The binder covered a largely helical surface of an AlpA family phage regulatory protein from Enterobacteriaceae, where a hydrophobic patch lay among polar and charged side chains. All structures and outcomes described here were computed, and none was measured.

Target sequence: MMNNSQRFLRLHQVKEKTGFKKSWIYQQMRLKKFPAAIRIGSTHVAWLESDIEEWIKQQVSNSSLPEKSRAAVHDRKKYRRAK

Starting nanobody, numbered sequentially like the target: EVQLVESGGGLVQPGGSLTLSCAASGFTIEDYILAWYRQAPGKKRELVAYIISPLLIRYMKSVKGRFTISRDNAKNSVYLQMNSLRAEDTAVYYCAAIPPPTSGAYWGQGTLVTVSS

Predicted complex (target, then binder):
Amino acid sequence: MMNNSQRFLRLHQVKEKTGFKKSWIYQQMRLKKFPAAIRIGSTHVAWLESDIEEWIKQQVSNSSLPEKSRAAVHDRKKYRRAK
Amino acid sequence: EVQLVESGGGLVQPGGSLTLSCAASGFTIEDYILAWYRQAPGKKRELVAYIISPLLIRYMKSVKGRFTISRDNAKNSVYLQMNSLRAEDTAVYYCAAIPPPTSGAYWGQGTLVTVSS
Repeated sequence: MMNNSQRFLRLHQVKEKTGFKKSWIYQQMRLKKFPAAIRIGSTHVAWLESDIEEWIKQQVSNSSLPEKSRAAVHDRKKYRRAK
Repeated sequence: EVQLVESGGGLVQPGGSLTLSCAASGFTIEDYILAWYRQAPGKKRELVAYIISPLLIRYMKSVKGRFTISRDNAKNSVYLQMNSLRAEDTAVYYCAAIPPPTSGAYWGQGTLVTVSS
């Protein structure tokens, strides 16, 4: 083991850190748009914390992000807000 | 329909404090990365701070320890508390909501912060 502070996160920790739901995380992993889990032992998977943090940083690092259309966007989150 | 509206900018002396607010309408901020950017005249827009959850908040080096970003999902709002302001903090501050994985953002129109004697 490296002597630095690398840390593995299980799914519930990824959900807590990011606020994303399980289904969203797995959907984005299937699309290769979220960091892949790595195998820990024979039956467990986890994420490197640094991979999650770097992924988030990449989402915000472009200070010239294109303006999203405001007129035609279907808000796919409205069904979640009912709770 | 989608809007982000910043407020709270103004003229303040060095060492002073301001609270910037950003109210979202037409969408819910819950599943978005929320960020503050700033742009001084003649310079490129730069990332100041971002928040996705209480466990993942990050700041640019020059504002760490002085600025605090927070979000209130119930009020559909994001905030930037700015303390110990310096002349180099003078800029138009923009709120952004970034849907991950990002392909763009909703941007506010900006609020001017001037730090001057």

At the outset, the binder's CDR2 lay against target Lys17, Thr18, Phe20 and Ile56, while CDR3 reached from target Trp24 and Trp55 to Lys68. CDR1 and framework residues helped cover target Val60. This nanobody was the first working design.

## Design 1: position 104

The predicted outcome of serine in place of Gly104 was a loss of target engagement. This CDR3 glycine had only grazed target Leu65, Pro66 and Lys68, and serine found no lasting partner. The binder shifted, separating its Val2 from target Arg70 and its Asp31 from target Arg80, which may explain the loss.

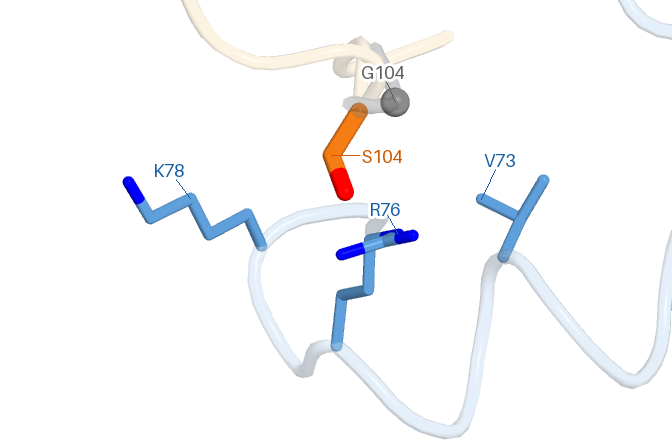
Serine (orange) in place of Gly104 (gray), with the old binder laid onto the new pose and target Val73, Arg76 and Lys78 in blue. These views use one predicted model apiece and draw its polar contacts as dashes; the discussion ignores those that don't recur across predictions.

## Design 2: position 100

With phenylalanine in place of Pro100, the modelled complex weakened greatly. The CDR3 proline had rested against target Phe20 and Trp55, whereas the variant could not be placed reliably. Proline's compact ring may both fit this aromatic surface and shape the loop.

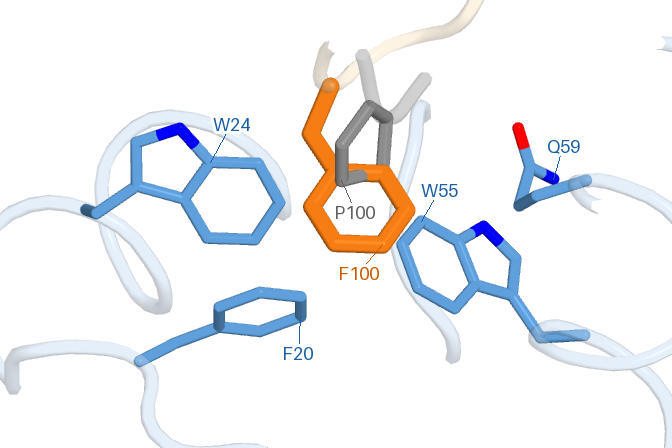
Phenylalanine in place of Pro100, with target Phe20, Trp24, Trp55 and Gln59.

## Design 3: position 104

Proline in place of Gly104 seemed to hurt predicted binding badly. Glycine had made little contact, yet the variant had no dependable pose. Proline restricts the backbone and may have excluded a conformation that CDR3 needed.

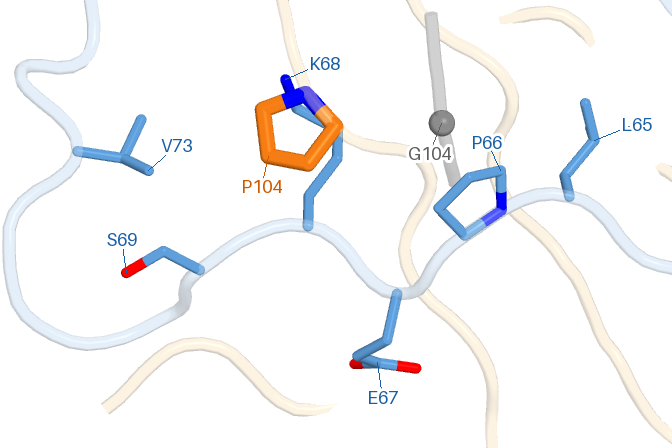
Proline in place of Gly104, laid onto the earlier pose, with target Leu65, Pro66 and Lys68.

## Design 4: position 53

Threonine in place of Ser53 produced tighter predicted binding than the working design. The CDR2 serine had hydrogen-bonded to the backbone of target Lys17. Threonine kept that bond, added one to the backbone of target Glu16 and packed against target Lys17 and Thr18. Its extra methyl group probably improved the fit while orienting the hydroxyl. The substitution was carried forward.

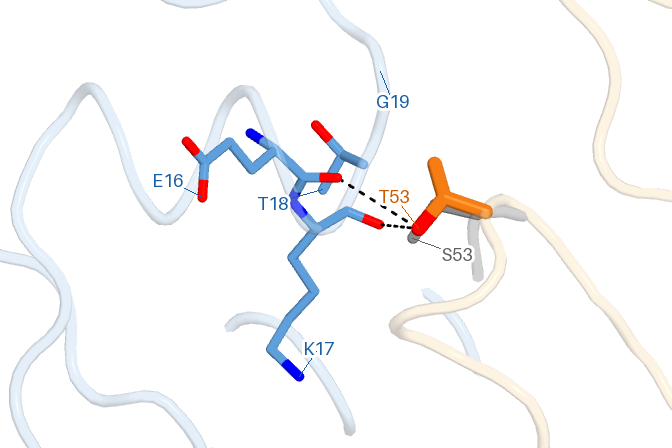
Threonine in place of Ser53, with target Glu16, Lys17, Thr18 and Gly19.

## Design 5: position 52

With tryptophan in place of Ile52, computed affinity was far lower than the working design's. Tryptophan retained this CDR2 position's contacts with target Thr18 and Phe20 and also reached Ile56, but binder Tyr37, Arg45 and Trp107 lost hold of target Ser63. The bulky ring may have been accommodated at the framework's expense.

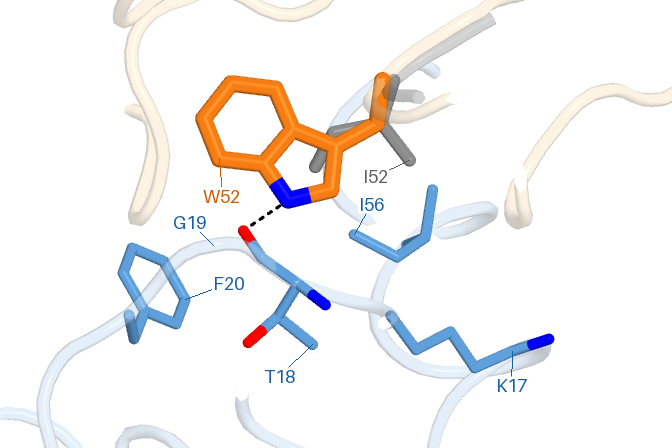
Tryptophan in place of Ile52, with target Thr18, Phe20 and Ile56.

## Design 6: positions 99, 100 and 104

Glutamine in place of Pro99, tyrosine in place of Pro100 and glutamate in place of Gly104 resulted in a large predicted loss of engagement. The CDR3 prolines had touched target Lys68, Phe20 and Trp55, and no reliable arrangement emerged for the variant. This echoed the earlier aromatic substitution at 100, although no single change could be blamed.

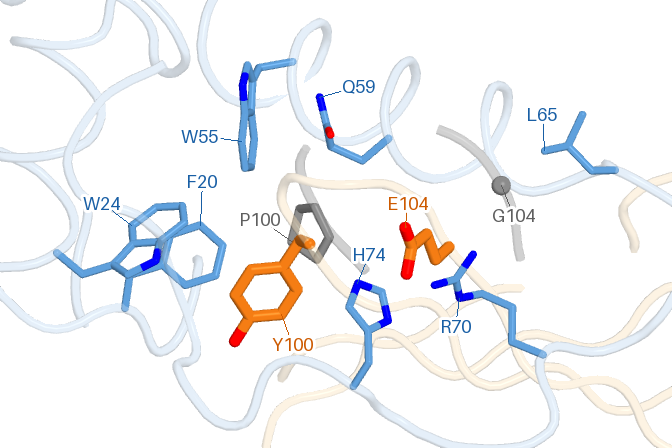
Tyrosine in place of Pro100 and glutamate in place of Gly104, with target Phe20, Trp55 and Leu65.

## Design 7: position 31

Owing to glycine in place of Asp31, the modelled complex strengthened. The CDR1 aspartate had lain against target Arg80, while glycine merely brushed target Phe20. The pose changed, bringing binder Ile98 onto target Ser63 and binder Thr102 onto target Asn62, though binder Val2 and Tyr37 lost contacts. Removing the side chain may have let the binder settle better. Glycine joined the working design.

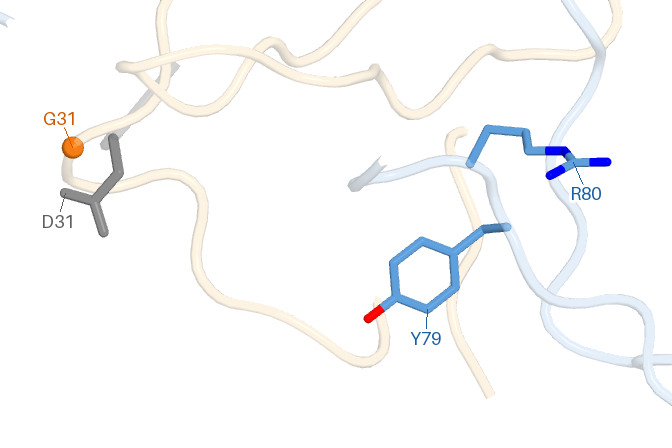
Glycine in place of Asp31, with target Tyr79 and Arg80.

## Design 8: position 52

Leucine in place of Ile52 appeared to help predicted binding. Both residues packed against target Thr18, Phe20 and Ile56, so any local advantage probably lay in leucine's different branching. As the binder moved, its Arg45 and Trp107 gained contact with target Ser64, while contacts with target Glu16, Lys57 and Asn62 were lost. That exchange did not clearly explain the gain. Leucine was retained.

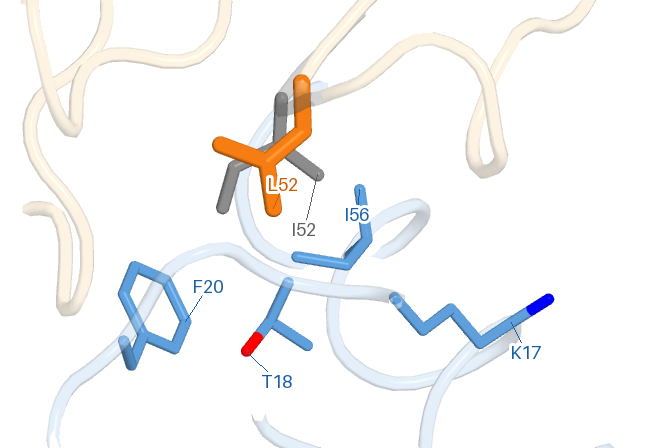
Leucine in place of Ile52, with target Lys17, Thr18, Phe20 and Ile56.

## Design 9: position 33

Threonine in place of Ile33 gave looser predicted binding than the working design. The CDR1 isoleucine had spanned target Ile56, Gln59 and Val60, of which threonine reached only Ile56. The pose shifted, and binder Arg45 lost its hydrogen bond to the backbone of target Ser64. A smaller, polar side chain probably covered this hydrophobic helix face less well.

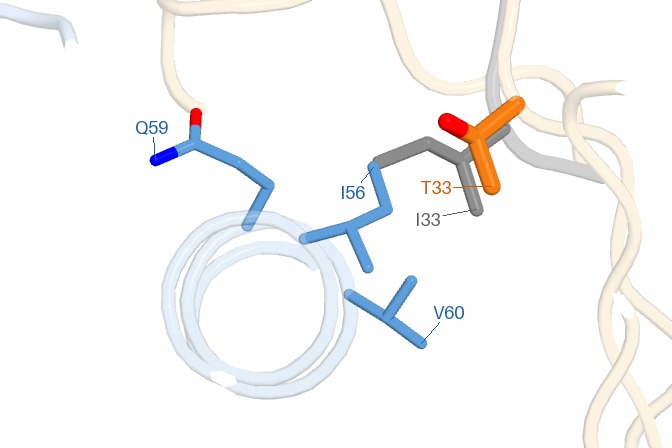
Threonine in place of Ile33, with target Ile56, Gln59 and Val60.

## Design 10: positions 33, 52 and 101

With leucine in place of Ile33, tyrosine in place of Leu52 and alanine in place of Pro101, expected affinity fell far below the working design's. The first two positions had covered the patch around target Ile56, and the proline had met target Trp24, Gln28 and Lys33. No trustworthy pose remained, and the effects of altering all three CDRs could not be separated.

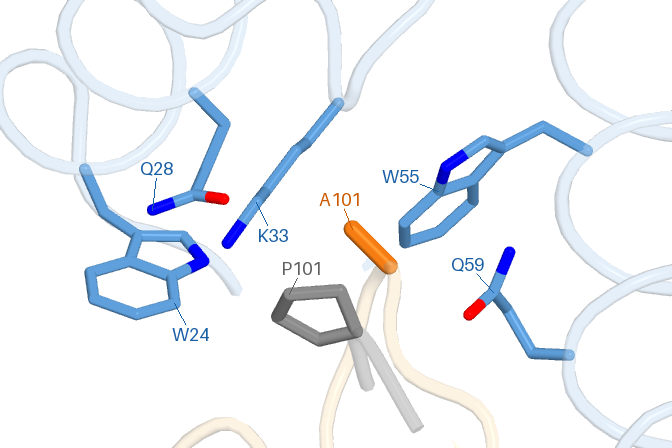
Alanine in place of Pro101, with target Trp24, Gln28 and Lys33.

## Design 11: position 102

The predicted outcome of serine in place of Thr102 was essentially no change. This CDR3 residue kept its backbone hydrogen bond to target Gln59 but stopped packing against it, and a shift parted binder Trp107 from target Ser64. The methyl group therefore seemed dispensable. The working design kept threonine.

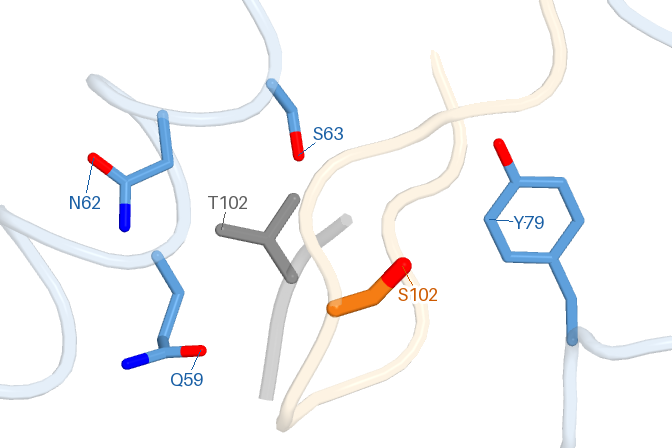
Serine in place of Thr102, with target Gln59, Asn62 and Ser63.

## Design 12: positions 53, 55 and 58

Owing to tyrosine in place of Thr53, arginine in place of Leu55 and tyrosine in place of Arg58, the modelled complex weakened sharply. These CDR2 residues had gripped target Glu16 to Thr18 and formed a salt bridge with target Glu53. The variant's placement was uncertain. Crowding, positive charge near target Lys17 and removal of the salt bridge were all possible causes.

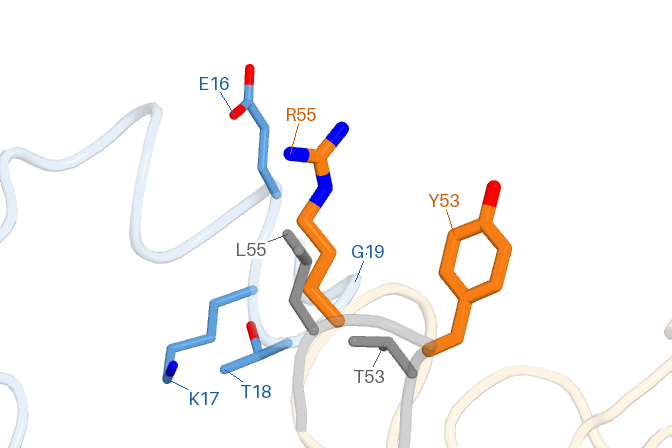
Tyrosine in place of Thr53 and arginine in place of Leu55, with target Glu16 to Gly19.

## Design 13: position 56

Phenylalanine in place of Leu56 seemed to hurt predicted binding. The ring kept the CDR2 leucine's contacts with target Lys17 and Ile56 and added Glu53, but binder Arg45 lost its bond to target Ser64. An aromatic ring may suit this charged edge poorly, although the contacts left the cause open.

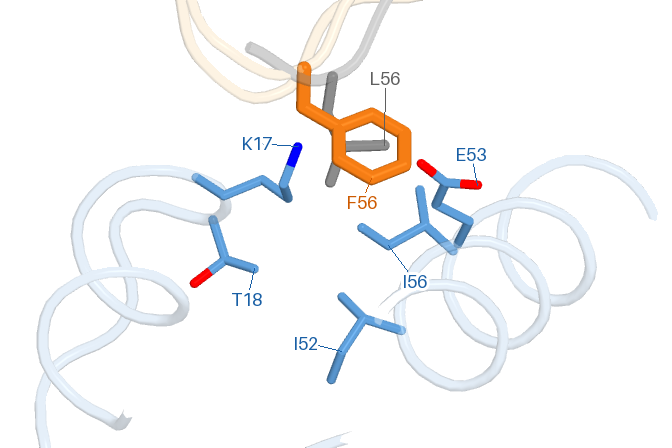
Phenylalanine in place of Leu56, with target Lys17, Glu53 and Ile56.

## Design 14: positions 31, 50 and 105

Isoleucine in place of Gly31, glutamine in place of Tyr50 and tyrosine in place of Ala105 produced much looser predicted binding than the working design. Binder Tyr50 had covered target Ile56 and Val60, while the two small residues had scarcely met the target. The variant found no convincing pose, perhaps through lost aromatic packing, added bulk or both.

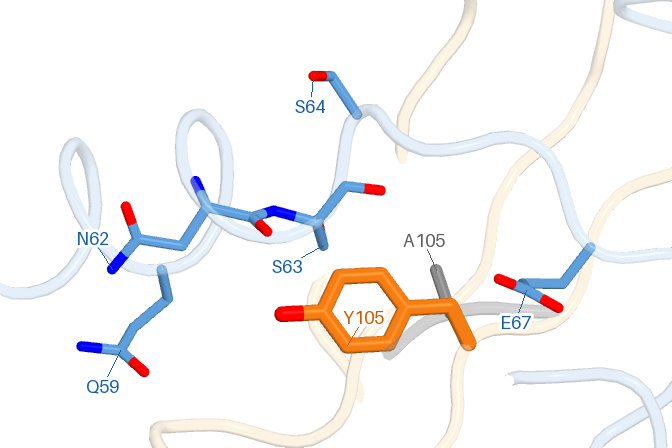
Tyrosine in place of Ala105, laid onto the earlier pose, with target Asn62, Ser63 and Ser64.

## Design 15: position 98

With serine in place of Ile98, computed affinity was much lower than the working design's. The CDR3 isoleucine had packed against target Val60 and Ser63. Serine hydrogen-bonded to Ser63 but lost Val60, and binder Arg45 lost its bond to target Ser64. New packing by binder Tyr50 and Trp107 apparently could not make up for the missing hydrophobic side chain.

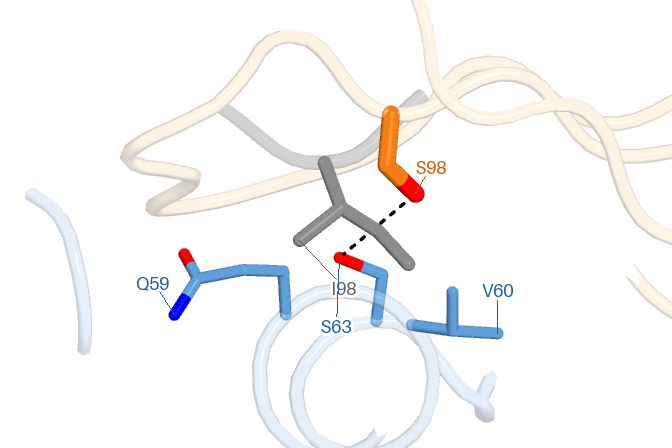
Serine in place of Ile98, with target Gln59, Val60 and Ser63.

## Design 16: positions 99, 102 and 104

The predicted outcome of glutamate in place of Pro99, serine in place of Thr102 and asparagine in place of Gly104 was improved engagement. None of the new residues made firm contact, and position 102 gave up its bond to target Gln59. In the shifted pose, however, binder Ser103 hydrogen-bonded to both the backbone and side chain of Gln59, and binder Pro100 packed against it, while framework contacts with target Ser64 lapsed. Together the substitutions may have repositioned CDR3, and all three were kept.

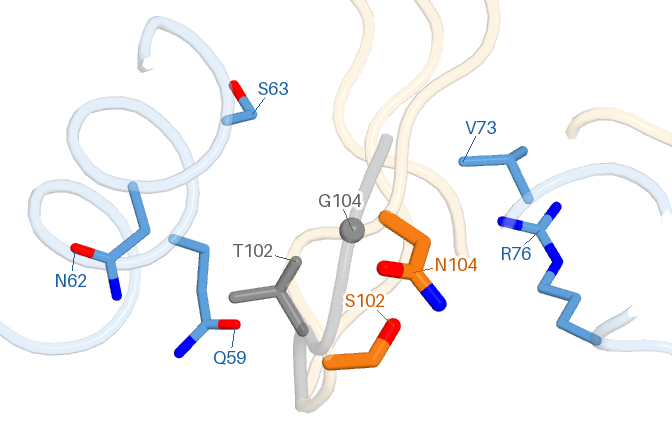
Serine in place of Thr102 and asparagine in place of Gly104, with target Gln59, Asn62 and Ser63.

## The resulting nanobody

Design 16 was the best overall, with predicted binding far better than at the start. It carried Gly31, Leu52, Thr53, Glu99, Ser102 and Asn104.

Final sequence: EVQLVESGGGLVQPGGSLTLSCAASGFTIEGYILAWYRQAPGKKRELVAYILTPLLIRYMKSVKGRFTISRDNAKNSVYLQMNSLRAEDTAVYYCAAIEPPSSNAYWGQGTLVTVSS

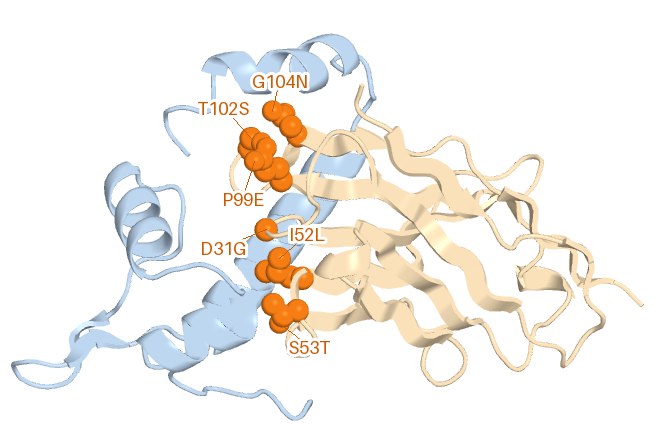
The whole final complex, with the target pale blue, the binder pale orange and side chains that differ from the start as orange spheres.

## What the target wanted

The predictions favored hydrophobic cover over target Phe20, Ile56 and Val60, supplied by aliphatic Ile33, Leu52, Leu56 and Ile98 on the binder, alongside Leu47 and Tyr50. Binder Pro100 and Pro101 presented compact rings to the target's aromatic residues. Polar anchors surrounded this core: binder Thr53 on the backbone of target Lys17, binder Arg58 on target Glu53 and binder Ser103 on target Gln59. Glycine was preferred to aspartate at binder position 31.

The predictions disfavored aromatic residues at binder positions 52, 56 and 100, small polar residues at 33 and 98, and proline at 104. Position 104 otherwise called for caution, since serine alone lowered predicted binding and asparagine appeared in an improved design only with neighboring substitutions.